# Editing a minibinder against Ribonuclease 3

The target, from the double-stranded RNA-cutting enzyme Ribonuclease 3: MLKKFITQYWEKLAKSMLDPPQDPKTSLQEWTQKNKLPLPEYELVKQTGPAHNPEFTISVCIEDYGKVSACASSKKIAEQKAAELMLEKIGKDASV

The starting design, a 91-residue minibinder: SEKERKELLKEMAEAFKEVLKIVRKVPSDSPEYEIRIRMLMNMMVEEFEKVATKEEVAEFDKILEEMKKNRVEIKERMQNFINFIEKIANR

A model of the two together, with the target as the first chain:
């Protein structure tokens, strides 16, 4: 009975985490809160390109983990990409 | 007790085997899924560390560092982690 409960817990967690793509900004925020760090800070570094085809460069900074940047055709997408890159950096530097 | 600790490690390994079955069904070519699998494995390792001795954690850390050095894929890192848990549970 206990073994079945533990297995069901981990199976449910795995299915939840591997559902269709979750918002990476939310994932990064949750990670910082779990690790007792300040919330991620996003900053527009620059905007380039013509008005009909702009390129936004957004950085995200986390205390003790530094800063990463990403580019995209909108601020929202650039922020999502920056969050994804930071999550990848955290995963490579601190853990498995 | 040590007997209870070893039983917990065995139960953990069994649960983590089921997790790995789910992980192996997920597409391997997505950076987002790879990030989520890494986050999931970190949670699994954190739970293992609550039950393992300091010596067992240090032994796993060496294995993990070697896997990182050899660029072992995350799904295989998870498999090797589970194999390690079973190894120490049966000592």
């Amino acid at each position: 009975m206990l073994k079945k409960f533990i297995t069901q817990y981990w199976e449910k967690l795995a299915k939840s985490m591997l559902d269709p793509p979750q918002d990476p900004k939310t994932s990064l925020q949750e990670w910082t809160q779990k690790n007792k760090l300040p919330l991620p800070e996003y900053e527009l570094v620059k905007q380039t390109g013509p008005a009909h085809n702009p390129e936004f460069t957004i950085s995200v900074c986390i205390e003790d983990y530094g800063k990463v940047s990403a580019c995209a055709s909108s601020k929202k997408i650039a922020e999502q990409k920056a969050a994804e890159l930071m999550l990848e950096k955290i995963g490579k530097d601190a853990s498995v | 007790s040590e007997k209870e600790r070893k039983e917990l490690l065995k139960e953990m390994a069994e649960a983590f085997k089921e997790v790995l079955k789910i992980v192996r069904k997920v597409p391997s070519d997505s950076p987002e899924y790879e990030i989520r699998i890494r986050m999931l494995m970190n949670m699994m390792v954190e739970e293992f560390e609550k039950v393992a001795t300091k010596e067992e954690v240090a032994e796993f850390d060496k294995i993990l560092e070697e896997m990182k050095k050899n660029r072992v894929e995350i799904k295989e890192r998870m498999q090797n982690f589970i194999n390690f848990i079973e190894k120490i549970a049966n000592r």

The site is largely helical. Binder helix 1 lies along a target helix bearing Trp10, Ala14 and Leu18. Binder helix 2 meets that same helix, the loop around target Gln22, and target Leu87, while binder helices 2, 3 and 4 gather around the target's tail, Ser95 and Val96.

None of these binders has been made or tested, so every structure and binding effect is a computed prediction. Each step edits the binder and is compared with the working design, the best so far.

## Helix 1 and the start of helix 2

Q: What does p.Val23Ala, in helix 1, do to the starting design?

A: Predicted binding is unchanged, and the edit is not kept. Valine and alanine both only graze target Leu18, so there is apparently little to lose by trimming this side chain.

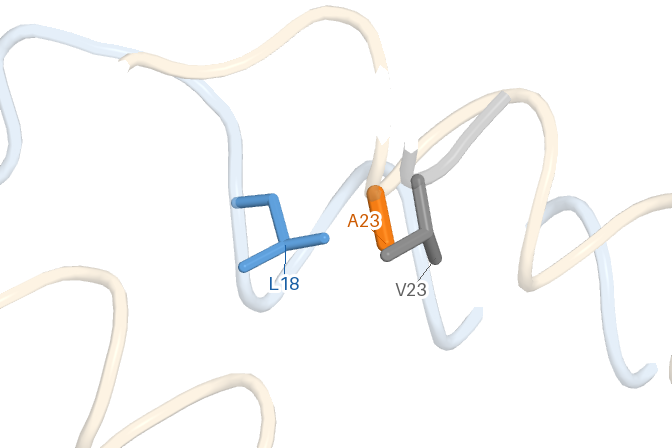
The p.Val23Ala edit beside target Leu18, with the old side chain gray, the new one orange and the target blue, as in all close-ups. Dashes in these pictures mark polar contacts in a single prediction; the text goes by what most predictions agree on, which may be fewer bonds.

Q: How does p.Val19Leu/p.Tyr33Trp/p.Arg77Ile fare?

A: The predicted effect is negative, and the variant cannot be placed reliably. In the working design, binder Val19 rests on target Trp10 and Ala14, binder Tyr33 on Leu18, and binder Arg77 hydrogen-bonds to the Val96 backbone. Isoleucine cannot supply that bond, though crowding at the other two positions could also be responsible.

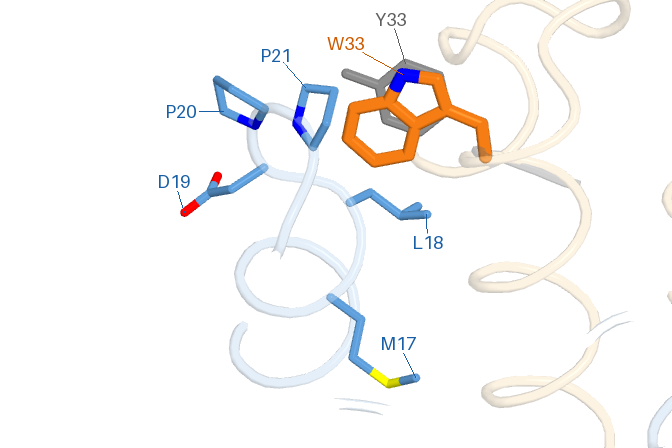
The p.Tyr33Trp edit, overlaid on the working design's pose, near target Met17 through Pro21.

Q: What about p.Glu7Met/p.Val26Phe/p.Glu46Tyr/p.Glu47Lys?

A: Predicted binding holds level. In the binder's loop, Phe26 keeps valine's contact with target Leu18 and adds Asp19. Binder Lys47 lies on target Trp10 as glutamate did, perhaps because both have an aliphatic stem. Binder positions 7 and 46 make no lasting contact. Nothing is carried forward.

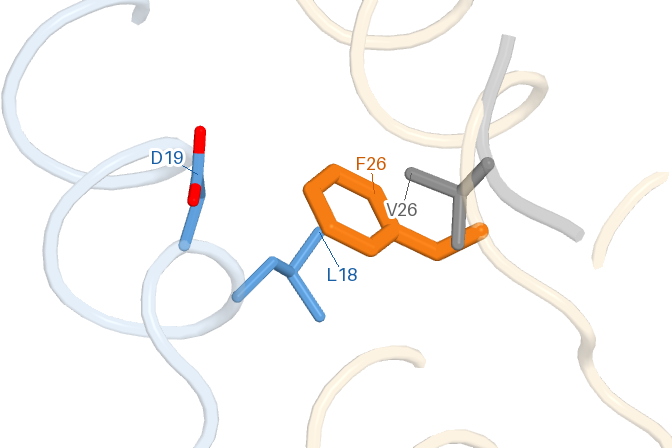
The p.Val26Phe edit beside target Leu18 and Asp19.

Q: What follows from p.Glu11Val/p.Glu32Asp/p.Tyr33Asp/p.Leu64Ile?

A: The predicted effect is neutral, so the working design stays. Binder Asp32 gives up glutamate's contact with target Pro21 and its bond to the Gln22 backbone, and binder Asp33 only brushes Leu18. Meanwhile binder Val11 adds target Ile6 to Lys3, and binder Ile64 still meets Val96. Gains and losses may cancel.

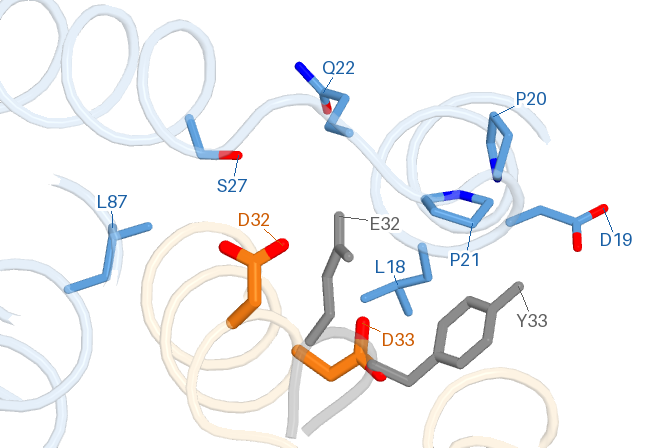
The p.Glu32Asp/p.Tyr33Asp edits near target Leu18 through Gln22, Ser27 and Leu87.

## The flanks of helix 2 and the target's tail

Q: How does p.Glu32Asp/p.Arg38Lys/p.Met44Trp/p.Ile74Val compare?

A: It is inferior by the score, with no dependable binding mode. Asp32 was tolerated in the previous combination, which points toward the other edits. Lysine may not reproduce binder Arg38's bond to the target Val96 backbone, and tryptophan may be too bulky where binder Met44 meets target Trp10. Binder Ile74 only skimmed Val96.

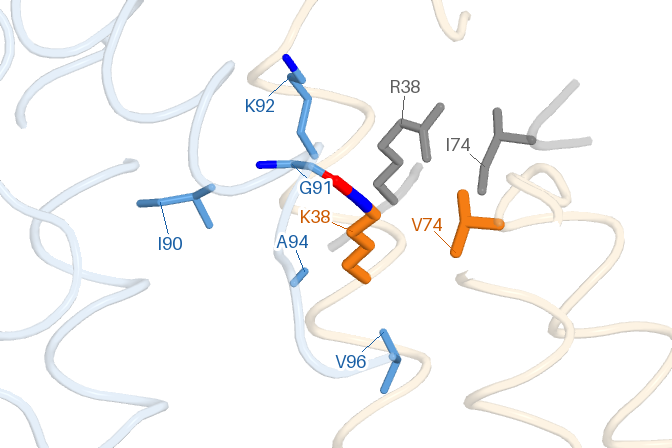
The p.Arg38Lys/p.Ile74Val edits near target Ile90, Gly91, Lys92, Ala94 and Val96.

Q: What happens with p.Glu32Pro/p.Ile37Phe/p.Arg77Glu?

A: Predicted binding is reduced, and the complex becomes uncertain. Proline removes the side chain that bonded to target Gln22, and phenylalanine adds bulk where binder Ile37 grazed target Leu18. Glutamate at binder 77 cannot donate arginine's hydrogen bond to target Val96. Their shares cannot be separated.

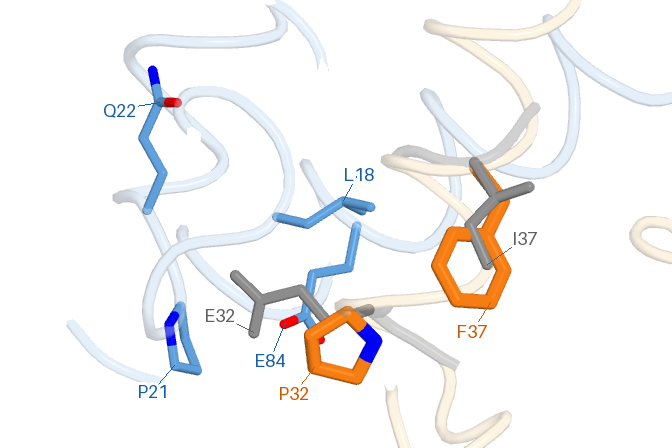
The p.Glu32Pro/p.Ile37Phe edits, overlaid on the working design's pose, near target Leu18, Pro21, Gln22 and Glu84.

Q: And p.Glu18Arg/p.Val23Met/p.Arg36Leu?

A: This variant is inferior by the score and finds no settled position. Binder Arg18 would remove a like-charge pairing with target Glu11, and binder Met23 adds length near Leu18. Binder Leu36, however, cannot make arginine's hydrogen bonds to the backbone of target Met17 and Asp19, a plausible but unisolated cause.

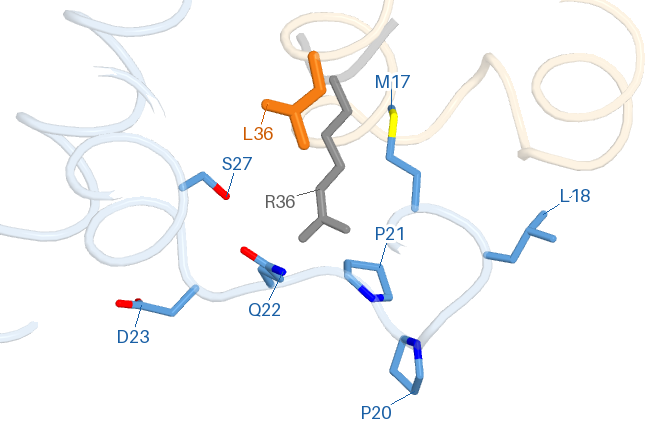
The p.Arg36Leu edit near target Met17, Leu18, Pro20 through Asp23, and Ser27.

Q: What does p.Ile35Tyr do in helix 2?

A: Predicted binding is about the same. The ring keeps isoleucine's contact with target Leu87 and also reaches Trp31, while binder Glu32 slips off target Pro21. The added surface brings no net benefit here, and the edit is set aside.

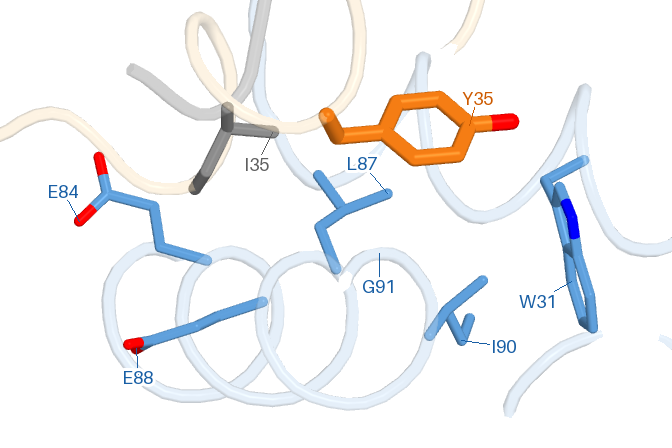
The p.Ile35Tyr edit near target Trp31, Glu84, Leu87, Glu88, Ile90 and Gly91.

Q: What comes of p.Val19Ile/p.Ile37Phe/p.Arg77Tyr?

A: The predicted effect is negative, and no trustworthy complex emerges. Larger side chains replace binder Val19, against target Trp10 and Ala14, and binder Ile37, near Leu18. All three replacements of binder Arg77 have now fared poorly, suggesting that its bond to target Val96 matters, but each came with other edits.

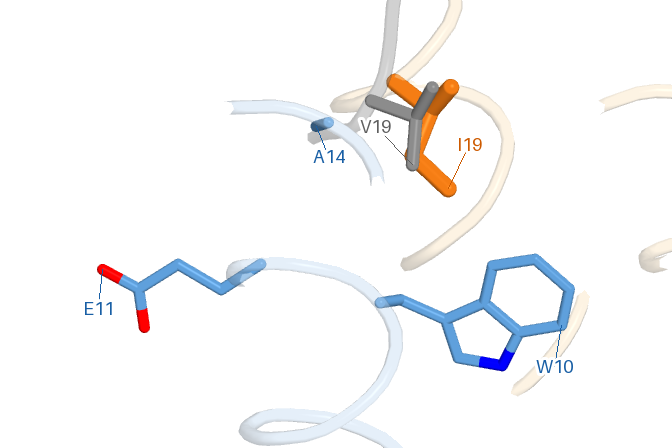
The p.Val19Ile edit near target Trp10, Glu11 and Ala14.

## The face of helix 2

Q: What is the effect of p.Glu32Val, near the start of helix 2?

A: Predicted binding is improved, and this becomes the working design. Valine trades glutamate's Pro21 contact and backbone bond for packing against target Gln22 and Pro24. Binder Arg36 leaves the target Asp19 backbone, bonds to Ser27 and forms a salt bridge with Glu30, while binder Ile35 gains target Trp31. A compact nonpolar group seems to suit the proline ring and let its neighbours settle.

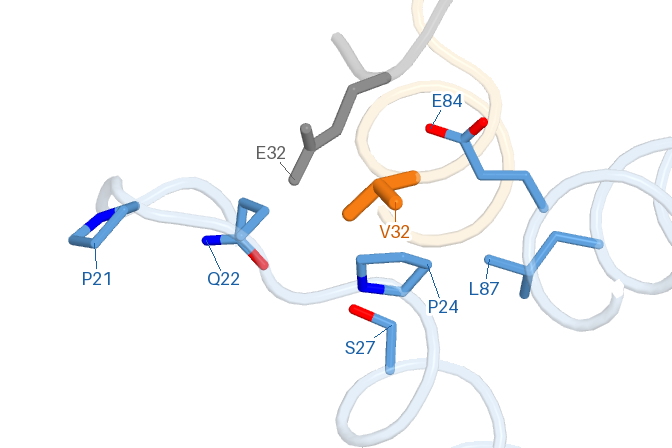
The p.Glu32Val edit near target Pro21, Gln22, Pro24, Ser27, Glu84 and Leu87.

Q: With Val32 in place, how does p.Val23Ala/p.Ile35Tyr/p.Met39Glu fare?

A: It is far superior by the score, and all three edits are kept. Binder Met39 lay against target Met17, Trp31 and Lys34; glutamate retains Met17 and makes a salt bridge with Lys34, despite the like charge of nearby target Glu30. Binder Tyr35 covers target Ser27, Trp31 and Leu87, letting go of Ile90, and binder Ala23 still just grazes Leu18. Since Ala23 and Tyr35 were each neutral earlier, the gain may come from Glu39 or from the edits cooperating, possibly with Val32.

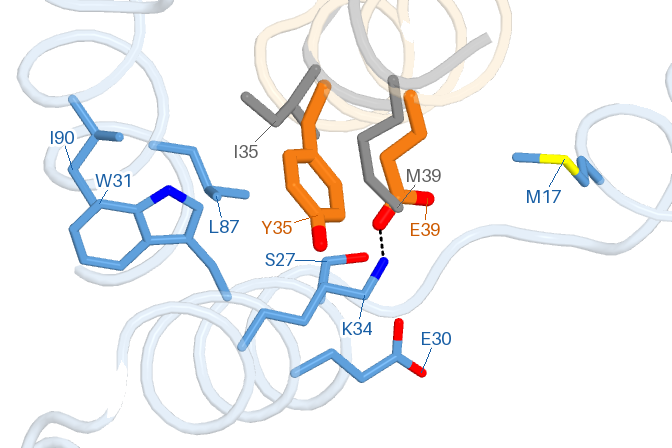
The p.Ile35Tyr/p.Met39Glu edits near target Met17, Ser27, Glu30, Trp31, Lys34, Leu87 and Ile90.

Q: What does p.Tyr35Leu do in this setting?

A: Predicted binding is sharply reduced, so tyrosine stays. Leucine touches target Trp31 but loses Ser27 and Leu87, and binder Glu39 comes away from target Met17. This single edit shows that position 35 matters here. Both isoleucine and tyrosine reached target Leu87, so leucine's shape may be as much the problem as its size.

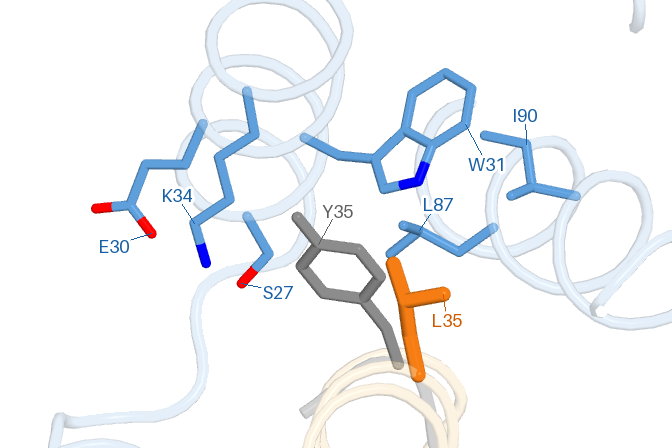
The p.Tyr35Leu edit near target Ser27, Glu30, Trp31, Lys34, Leu87 and Ile90.

Q: How about p.Val32Met/p.Met43Lys/p.Glu47Pro?

A: The predicted effect is strongly negative. Binder Met32 gains target Asp23 but loses Leu87, which Val32 now contacts. Binder Lys43 loses target Leu13 and brings a charge beside nonpolar Trp10 and Met17. Binder Pro47 still touches Trp10, but proline tends to disrupt a helix. Any of these could contribute.

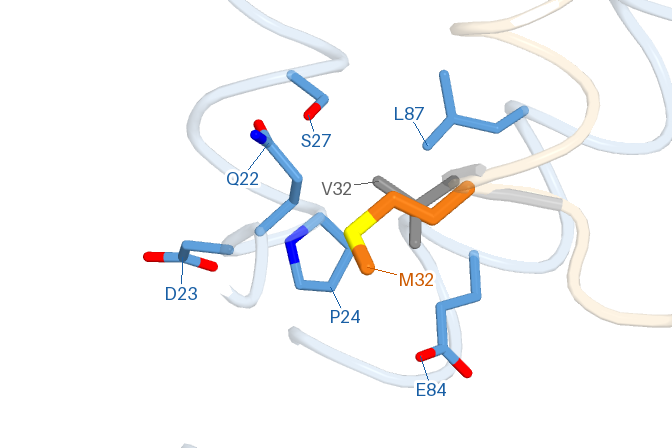
The p.Val32Met edit near target Gln22, Asp23, Pro24, Ser27, Glu84 and Leu87.

## Helix 1 and the rim of the site

Q: What results from p.Glu11Tyr/p.Ala15Lys/p.Pro31Phe/p.Arg38Lys?

A: The variant is far inferior by the score, and its placement is unresolved. Binder Ala15 sits close against target Ile6, Thr7 and Trp10, where lysine probably lacks room. The other edits alter binder Glu11 on target Lys3, Pro31 on Glu84 and Glu88, and Arg38 on Ala94 and Val96. Lys38 appears in a second poor variant, again in company.

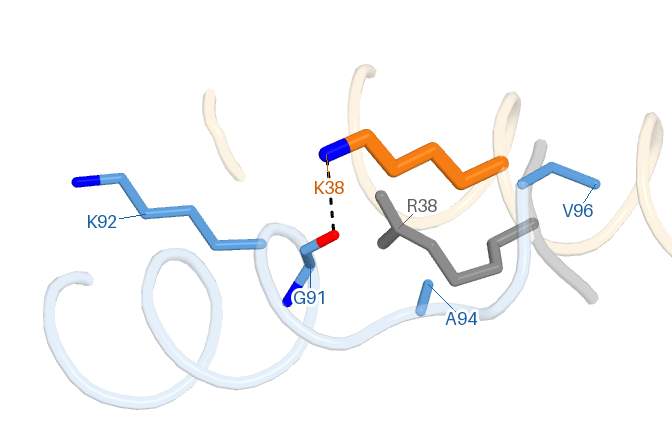
The p.Arg38Lys edit near target Gly91, Lys92, Ala94 and Val96.

Q: What does p.Ala13Gly/p.Glu18Asp/p.Tyr33His/p.Asn70Lys bring?

A: The predicted effect is positive, and all four edits join the working design. The contacts do not explain why. Binder Asp18 loses target Thr7 and sits near the like charge of target Glu11, while binder His33 keeps Gln22 but loses Leu18. Binder positions 13 and 70 have no stable target contact before or after.

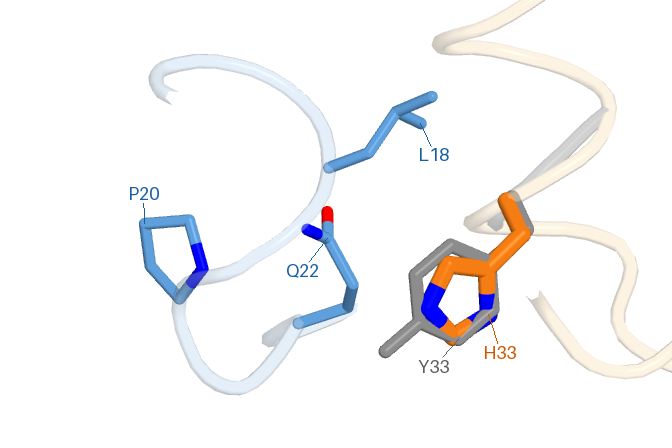
The p.Tyr33His edit near target Leu18, Pro20 and Gln22.

Q: How does p.Leu8Met/p.Glu14Ala/p.Tyr35Leu/p.Glu47Gln compare?

A: Predicted binding is greatly reduced. Binder Leu35 again holds only target Trp31, losing Ser27 and Leu87, and its earlier result alone makes it the likeliest cause. Binder Ala14 also drops glutamate's contact with target Lys3. Binder Gln47 stays on Trp10, and position 8 makes no regular contact.

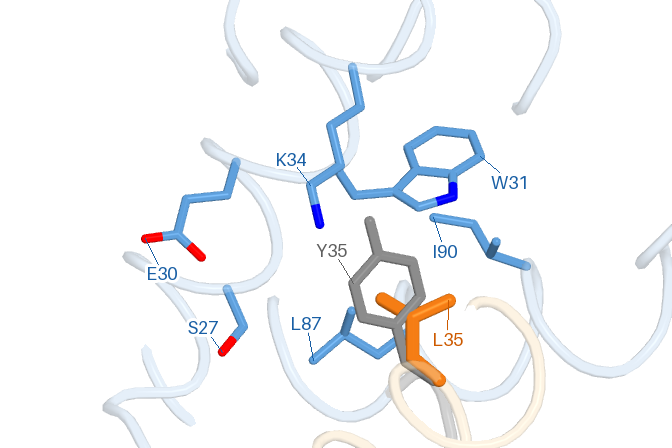
The p.Tyr35Leu edit among target Ser27, Glu30, Trp31, Lys34, Leu87 and Ile90.

## Helix 3 and the target's tail

Q: What does p.Glu66Lys, in helix 3, change?

A: It is inferior by the score and is dropped. Neither side chain has a persistent target contact. Elsewhere, binder His33 loses target Gln22 and binder Arg36 loses Leu18, while binder Met43 regains Met17. The charge reversal may act indirectly, but the contacts give no clear reason.

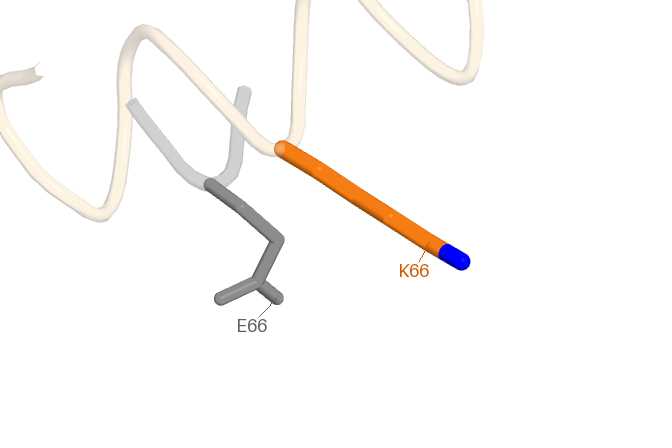
The p.Glu66Lys edit, with no target residue close enough to be drawn.

Q: What about p.Asn42Lys, in helix 2?

A: Predicted binding is unchanged, and asparagine stays. Lysine loses the hydrogen bond to target Ser95 but still lies against Val96, suggesting that this bond is dispensable.

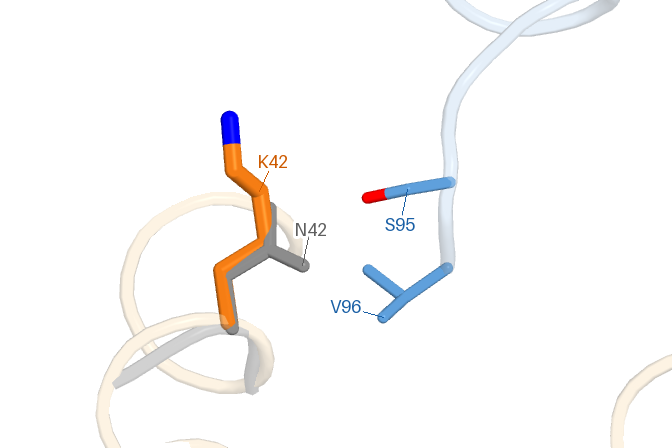
The p.Asn42Lys edit beside target Ser95 and Val96.

## The whole interface

The best design carries p.Ala13Gly/p.Glu18Asp/p.Val23Ala/p.Glu32Val/p.Tyr33His/p.Ile35Tyr/p.Met39Glu/p.Asn70Lys. It is far superior to the start by the score, and its interface is modelled with confidence.

Its sequence: SEKERKELLKEMGEAFKDVLKIARKVPSDSPVHEYRIRELMNMMVEEFEKVATKEEVAEFDKILEEMKKKRVEIKERMQNFINFIEKIANR

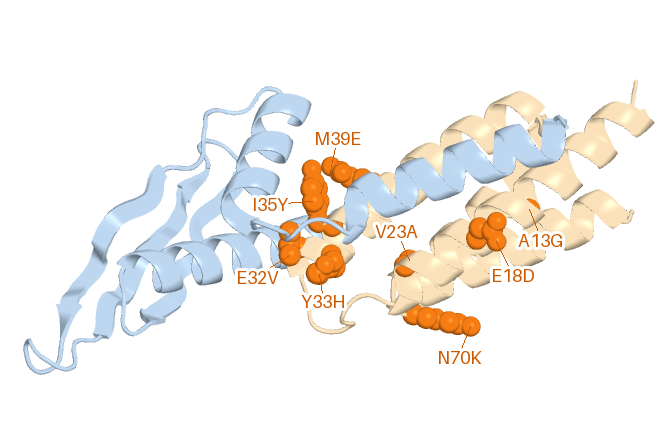
The whole final complex, with the target pale blue, the binder pale orange and side chains that differ from the start as orange spheres.

The predictions favor a binder built around helix 2. The clearest evidence supports compact, nonpolar valine at binder 32, against target Gln22, Pro24 and Leu87, and tyrosine at binder 35, spanning target Ser27, Trp31 and Leu87. Beside them, the best models pair binder Arg36 with target Glu30 and binder Glu39 with target Lys34, though neither salt bridge is tested alone.

They also retain a nonpolar surface over target Trp10, Leu13, Ala14, Met17 and Leu18, with small side chains at binder 15 and 19 and larger ones at 16, 40, 43 and 44. Binder Arg38 and Arg77 hold the target's tail at Val96, whereas binder 42 accepts either asparagine or lysine.

The predictions argue most directly against leucine at binder 35 and lysine at 66. With less certainty, because these edits came in groups, they disfavor added bulk at binder 15, 19, 37 and 44, lysine at 43, proline at 32 or 47, and replacing the arginines at 36, 38 and 77.